The target is the probable glycine cleavage system H protein.

Target sequence: MKVEGYEVKEGFYYTATHEWASVEGAKIRIGLSDFAQKSLHEIVFVELPHKGAKVSQKNSIGTVESVKAVSEVFSPVSGEIIEVNEKLLDKPELINEKPYEEGWIAIIKADKIHADLKNLMNTENYMHHVKEEAKKH

Starting binder: EDEEDELFEEFEELLEELREEMQEALAEVEDEEDRKEALKEFRRAFRALYRRYRRRLRNRRRRRRRRRRRRRR

Backbone model:
Amino acid sequence: MKVEGYEVKEGFYYTATHEWASVEGAKIRIGLSDFAQKSLHEIVFVELPHKGAKVSQKNSIGTVESVKAVSEVFSPVSGEIIEVNEKLLDKPELINEKPYEEGWIAIIKADKIHADLKNLMNTENYMHHVKEEAKKH
Amino acid sequence: EDEEDELFEEFEELLEELREEMQEALAEVEDEEDRKEALKEFRRAFRALYRRYRRRLRNRRRRRRRRRRRRRR
């Protein structure tokens, strides 16, 4: 789906800071949205979270360096990091090229997924959020 | 502990310096293909800097654990 020229992946959940969460059975995959990667421009480095780390919803789990800025990645859910996308150490541009696919950052085993999802935006709410964020130019 | 904080702070400073070098270099590049090549080189440089930091951190932790075991007998 598109809003203001930005892709929004249907069926994903989103944070106000433009991280996405995909529910994949018992696991939550996370990454940066198309709005985030376009706002950051070319990404040159990703500081990944550590496998095994305990994280809380809205807390920083890593950083992204771009030609424009350094940005923190905030966790959409609370839980344990069980996988990280190590390909991003070699090819950080995957976040720019495929933000909802190969550009994923981490997989989290969430303990209270239903409670956490209530604090996130669904696709429709996020499209409205992107429309409002796009006006800030 | 304090030594690991110093390694991290040094790493953060080097990241900032490398980013500034990148921004200066990219500001002078007019051709899109030349820009892509410069970004590719900078991505390798960021990766190398991170790998060096991780190696230094791992070596510091290994040496610290060996020293603590000898003192705590």

All structures and binding outcomes here are computed predictions, not measurements.

## Mutant 1

The p.Gln23Trp + p.Arg47Tyr + p.Tyr50Phe mutant is predicted to bind far less tightly than the starting binder, our first template. In the template, Gln23 on helix 1 hydrogen-bonds to the backbone of target Val67. On helix 2, Arg47 pairs with target Asp90, and Tyr50 rests against target Phe45 and Leu89. The mutant cannot be placed reliably on the target, so we cannot tell which change matters.

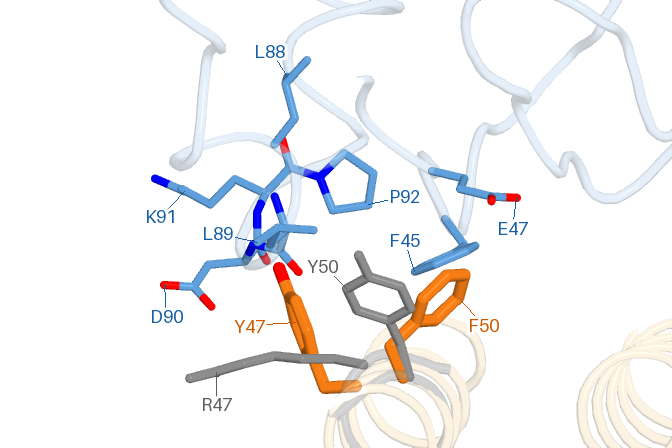
The p.Arg47Tyr + p.Tyr50Phe edits overlaid on the template's pose, old side chains gray and new ones orange, with target residues including Phe45, Leu89 and Asp90 in blue. In every panel, a dashed line is a polar contact in that particular model; the discussion ignores those that don't recur across predictions.

## Mutant 2

Given p.Leu15Met + p.Glu17Ala + p.Arg43Gln + p.Arg54Glu, the binder is expected to bind better, and this becomes the template. Met15 settles against target Phe45 and Glu65, which leucine only grazed. Gln43 stays against target Val44 and Pro92, but loses arginine's hydrogen bond to the target's Ile43 backbone and swaps the salt bridge with target Glu93 for a hydrogen bond. Binder positions 17 and 54 make little or no contact before or after.

Elsewhere, binder Lys40 takes over the bridge to target Glu93, binder Phe46 and Tyr50 reach target Glu65 and Glu47 respectively, and binder Glu12 no longer sits near the like charge of that Glu47. Fuller packing is a plausible cause, though no single edit can take the credit.

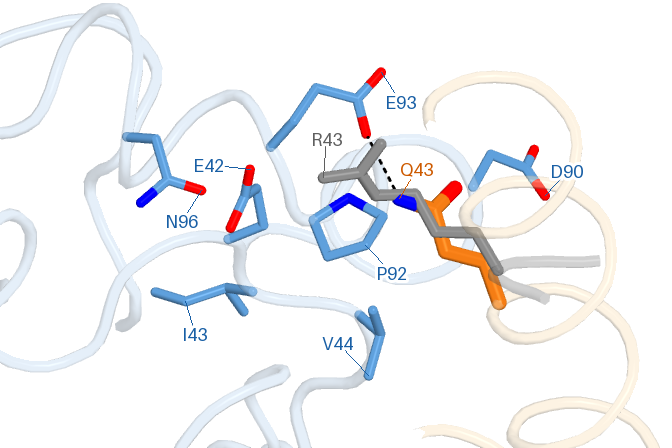
The p.Arg43Gln edit beside target Ile43, Val44, Pro92 and Glu93.

## Mutant 3

Predicted binding after p.Leu39Phe + p.Gln43Phe + p.Phe46Val is far weaker, so the template stands. Its Leu39 lies against target Glu42, its Gln43 hydrogen-bonds to target Glu93, and its Phe46 covers target Val44, Phe45 and Glu65. No dependable complex emerges, but adding two rings while removing a central one could well spoil the fit of helix 2.

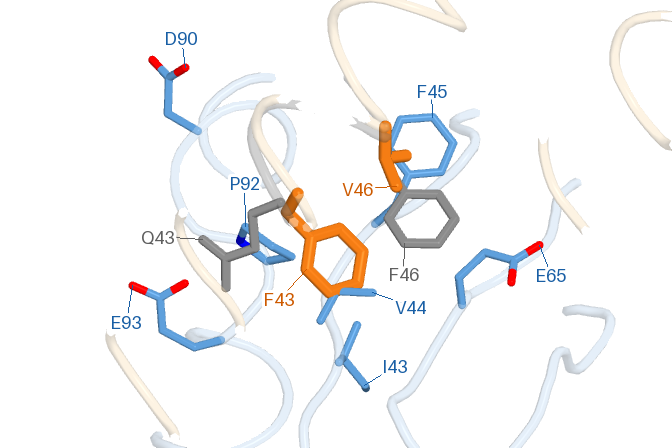
The p.Gln43Phe + p.Phe46Val edits overlaid on the template's pose, near target Val44, Phe45, Glu65 and Glu93.

## Mutant 4

On evaluation, p.Gln23Leu + p.Leu39Tyr + p.Tyr50His + p.Glu54Asn hurts computed binding severely and is dropped. A leucine side chain cannot reproduce binder Gln23's hydrogen bond to the target backbone, and the residues facing target Glu42, Phe45 and Glu47 change shape at the same time. With the mutant's placement uncertain, these remain suspects only.

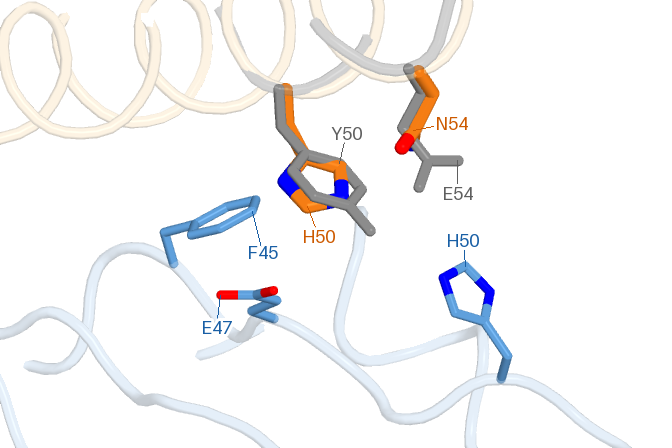
The p.Tyr50His + p.Glu54Asn edits overlaid on the template's pose, with target Phe45, Glu47 and His50.

## Mutant 5

Next to the template, the p.Tyr50Leu mutant is predicted to bind worse, so tyrosine stays. The tyrosine spans target Phe45 and Glu47, whereas leucine reaches only Phe45. Hydrophobicity alone seems insufficient here; a long, flat side chain probably covers this target strand better.

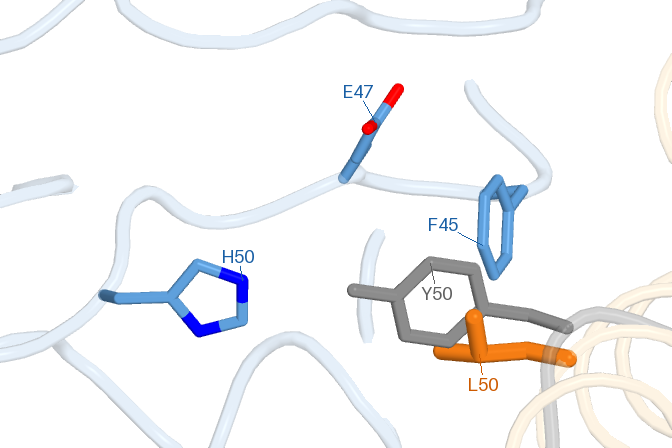
The p.Tyr50Leu edit with target Phe45, Glu47 and His50.

## Mutant 6

Taken as a set, p.Arg35Glu + p.Gln43Asn + p.Arg47Gly is modelled as binding far less tightly, and is not kept. The template's Arg35 and Arg47 form salt bridges with target Glu42 and Asp90. The edits remove both positive charges, put an acid where one faced Glu42, and shorten the amide that reaches target Glu93. Repulsion and glycine's poor helix propensity may both contribute, but there is no trustworthy pose to check.

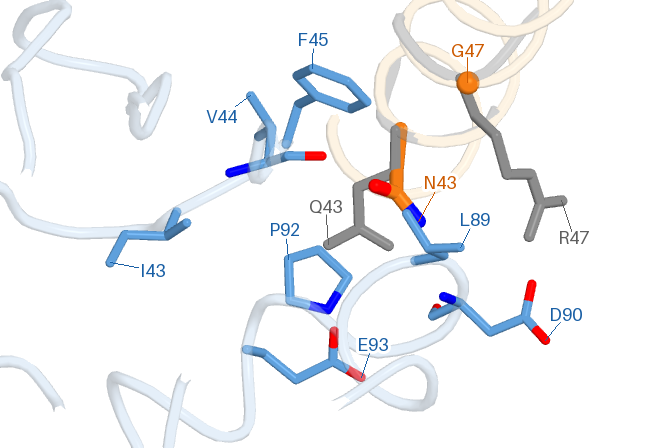
The p.Gln43Asn + p.Arg47Gly edits overlaid on the template's pose, near target Asp90, Pro92 and Glu93.

## Mutant 7

If the binder is given p.Arg47Leu, it is expected to bind better, and the edit joins the template. The salt bridge to target Asp90 gives way to packing against neighbouring Leu89. An exposed ion pair competes with water and often earns little, so covering a nonpolar side chain on this target helix is probably the better trade.

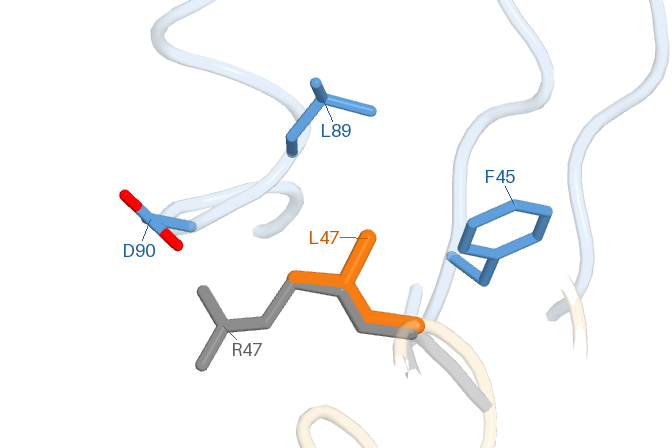
The p.Arg47Leu edit with target Phe45, Leu89 and Asp90.

## Mutant 8

Computed binding after p.Arg69Gly is about the same, and the template keeps its arginine. The position lies near the far end of helix 2, where neither residue makes lasting contact with the target.

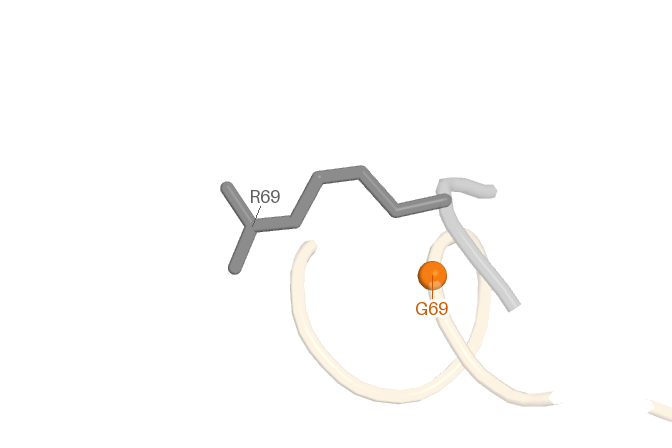
The p.Arg69Gly edit, with no target residue near enough to be drawn.

## Mutant 9

When evaluated, p.Arg19Ala + p.Leu26Ala + p.Leu39Arg + p.Phe46Leu greatly hurts predicted binding and is discarded. In the template, Arg19 bridges to target Glu65 and lies along target Val70, while Leu26 touches target Val67. Alanines are unlikely to reach that far, and the binder also loses its ring over target Val44 and Phe45. Cumulative loss of contact is a reasonable guess, though the mutant finds no convincing orientation.

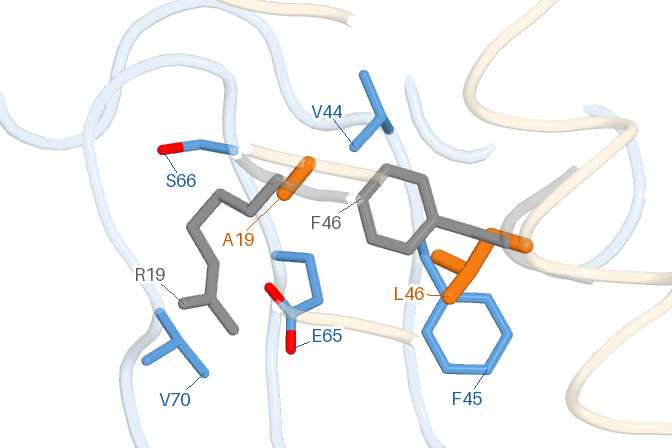
The p.Phe46Leu + p.Arg19Ala edits overlaid on the template's pose, with target Val44, Phe45, Glu65 and Val70.

## Mutant 10

Beside the template, the p.Arg19Lys + p.Leu39Tyr + p.Gln43Arg + p.Glu54Asp mutant is predicted to bind far worse, and is dropped. The binder adopts a different pose. Its residue 19 switches from target Glu65 to Glu47, and its residue 39 leaves target Glu42 for Val44, Phe45 and Glu65. Binder Arg43 hydrogen-bonds to the target backbone at Val44 and Leu89, while binder Asp54 pairs with target Lys51 but also approaches the like-charged Glu86. These new contacts apparently do not repay the loss of the original arrangement.

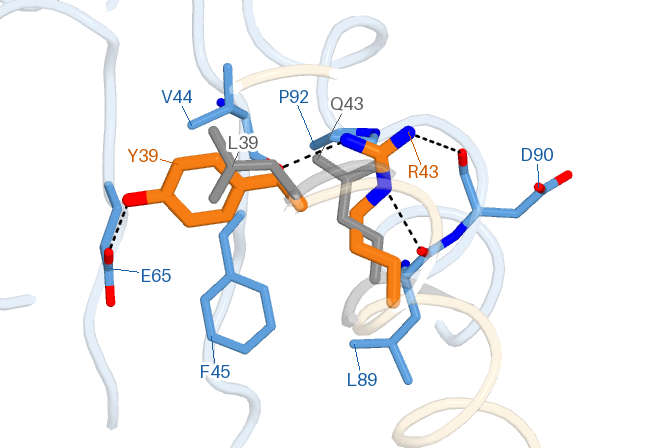
The p.Gln43Arg + p.Leu39Tyr edits, with the template overlaid on the new pose, near target Val44, Phe45, Glu65 and Leu89.

## Mutant 11

Taken alone, p.Gln43Lys is expected to leave binding about as tight, so glutamine stays. Lysine keeps the packing against target Val44 and Pro92 and forms a salt bridge with Glu93. However, binder Lys40 loses its own bridge to that glutamate, and binder Glu12 again nears target Glu47, so the gains and losses may cancel.

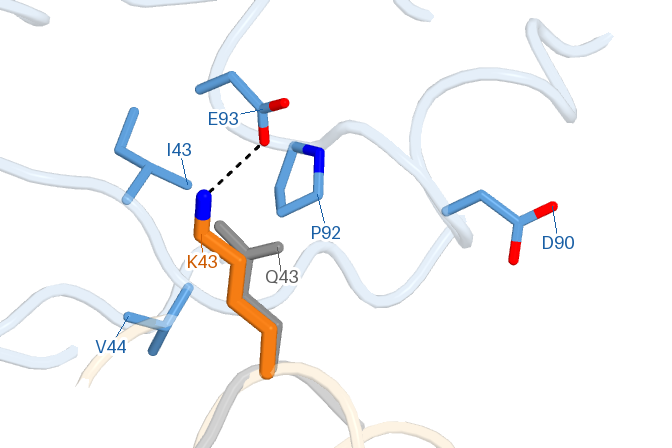
The p.Gln43Lys edit beside target Val44, Pro92 and Glu93.

## Mutant 12

Given p.Glu24Ala + p.Ala45Val + p.Tyr50His, the binder is predicted to bind worse, and the template is unchanged. Binder positions 24 and 45 have no persistent target partner in either form, and the histidine still meets target Phase45's ring and Glu47, as tyrosine does. The smaller, more polar ring may pack less well, but the contacts do not settle the cause.

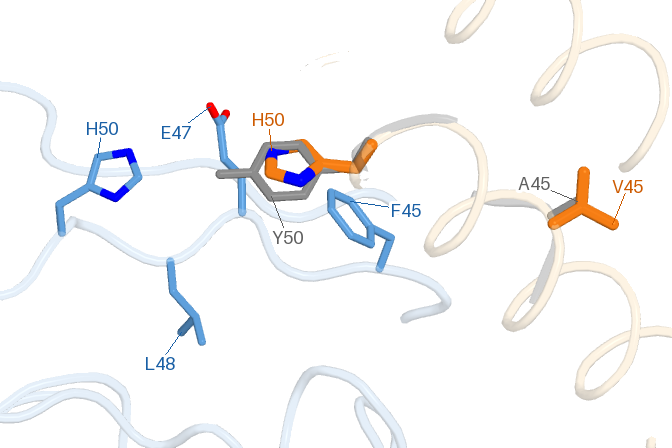
The p.Tyr50His + p.Ala45Val edits with target Phe45, Glu47, Leu48 and His50.

## Mutant 13

Modelled binding after p.Leu26Phe is essentially the same, and leucine is retained. Either side chain leans on Val67 in a target loop. Binder Gln43 gains a hydrogen bond to the target backbone at Ile43 while binder Gln23 loses one at Val67, so the extra bulk seems to buy nothing overall.

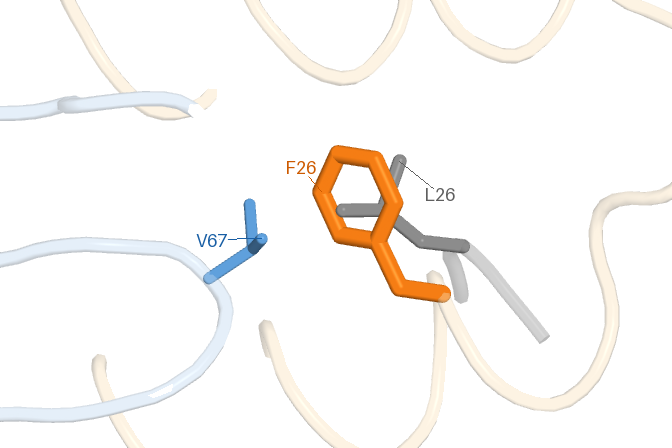
The p.Leu26Phe edit beside target Val67.

## Mutant 14

On evaluation, p.Phe8Arg + p.Phe11Tyr + p.Leu39Ile helps predicted binding, and all three edits enter the template. Neither phenylalanine held a steady contact in the previous template, but now Arg8 forms a salt bridge with target Glu47 and Tyr11 hydrogen-bonds to it. Binder Ile39 keeps leucine's contact with target Glu42 and adds Val67. The binder's Gln23 and Gln43 also gain hydrogen bonds to the target backbone, at Lys68 and Ile43 respectively. The benefit could come from giving the carboxylate polar partners, from a snugger fit at the loops, or both.

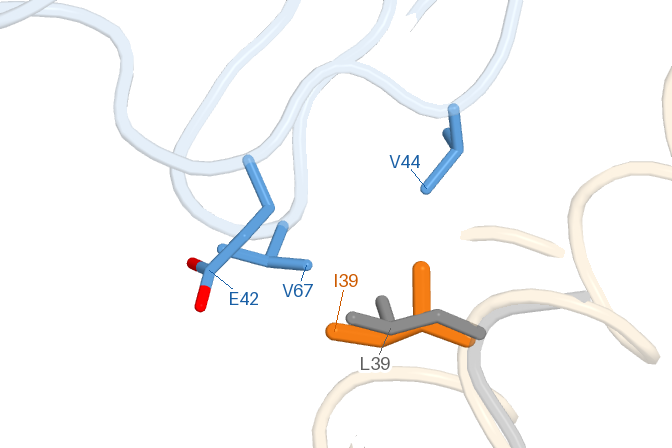
The p.Leu39Ile edit with target Glu42, Val44 and Val67.

## Mutant 15

Against this template, the p.Tyr11Asp + p.Ile39Val + p.Phe46His mutant is computed to bind worse, and is set aside. Asp11 loses the hydrogen bond to target Glu47, whose charge it shares, and the shorter Val39 misses target Val67. His46 hydrogen-bonds to target Glu65, but puts a polar ring over target Val44 and Phe45. Binder Gln23 also loses both bonds to the target backbone, so the one new hydrogen bond is probably outweighed.

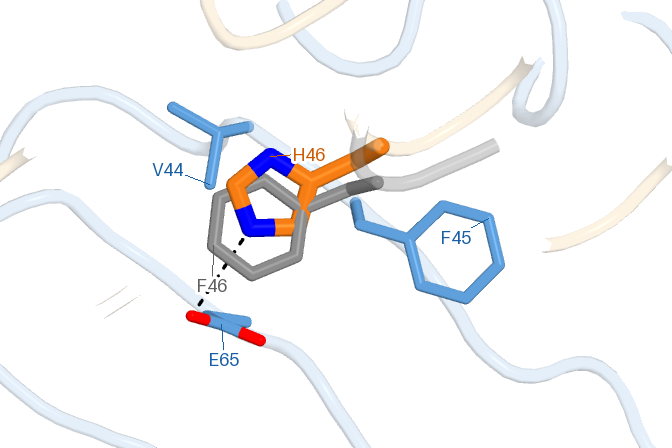
The p.Phe46His edit with target Val44, Phe45 and Glu65.

## Mutant 16

Taken together, p.Tyr11Arg + p.Gln43Phe + p.Leu47Ile + p.Arg51Asp is expected to make binding far weaker, and is not carried forward. Phenylalanine cannot supply glutamine's hydrogen bonds to target Ile43 and Glu93, isoleucine reshapes the side chain facing target Leu89, and Asp51 puts an acid where arginine brushed target Asp90. Any of these could matter, and the complex is too uncertain to distinguish them.

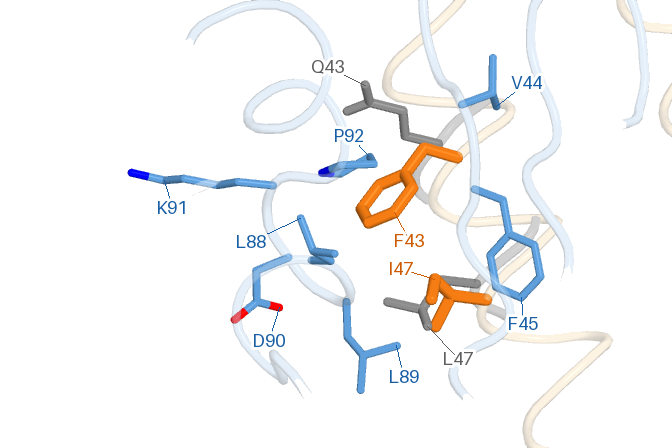
The p.Gln43Phe + p.Leu47Ile edits overlaid on the template's pose, near target Val44, Leu89, Asp90 and Pro92.

## Mutant 17

If the binder receives p.Tyr11Phe + p.Arg35His + p.Gln43Arg + p.Tyr50His, it is predicted to bind worse, so the template stands. Phe11 lacks the hydroxyl that bonded to target Glu47, His35 hardly reaches arginine's salt-bridge partner, target Glu42, and binder His50 keeps target Phe45 but loses Glu47. Arg43 gains a salt bridge to target Glu93, apparently too little to compensate.

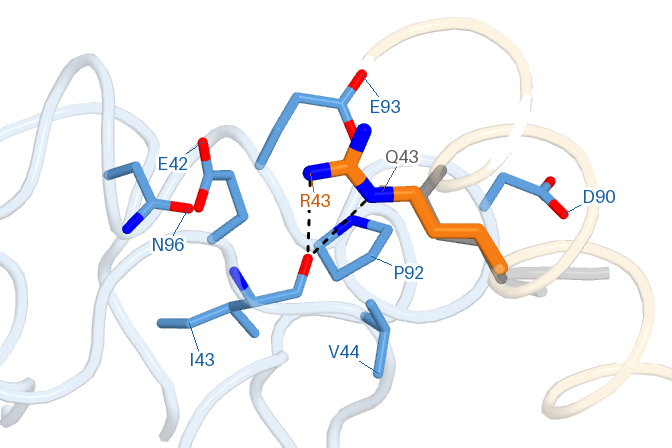
The p.Gln43Arg edit beside target Ile43, Val44, Pro92 and Glu93.

## The final design and the target's preferences

The best design is mutant 14, predicted to bind far better than the start. It carries p.Phe8Arg + p.Phe11Tyr + p.Leu15Met + p.Glu17Ala + p.Leu39Ile + p.Arg43Gln + p.Arg47Leu + p.Arg54Glu.

Final binder: EDEEDELREEYEELMEALREEMQEALAEVEDEEDRKEAIKEFQRAFLALYRRYERRLRNRRRRRRRRRRRRRR

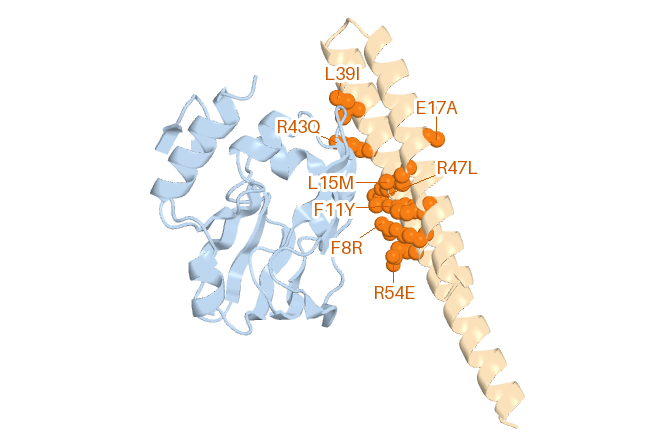
The whole final complex, target pale blue and binder pale orange, with side chains that differ from the start as orange spheres.

The predictions favor a nonpolar centre over target Val44 and Phe45, supplied by binder Met15, Met22, Phe46 and Tyr50. To either side, binder Leu26 and Ile39 cover target Val67, and binder Leu47 meets target Leu89. Single edits give the clearest preferences: tyrosine over leucine at binder position 50, and leucine over arginine at 47. They also show that 26 accepts phenylalanine and 43 accepts lysine.

Around that centre, the favored design gives the target's acids positive or hydrogen-bonding partners: binder Arg8 and Tyr11 for target Glu47, Arg19 for target Glu65, Arg35 for target Glu42, and Gln43 for target Glu93. Binder Gln23 holds the backbone of the target's Val67–Lys68 loop.

With less certainty, since these edits come in groups, the predictions argue against aromatic rings at binder positions 39 and 43, smaller side chains at 46, histidine at 50, losing the amide at 23, and acids facing the target's carboxylates.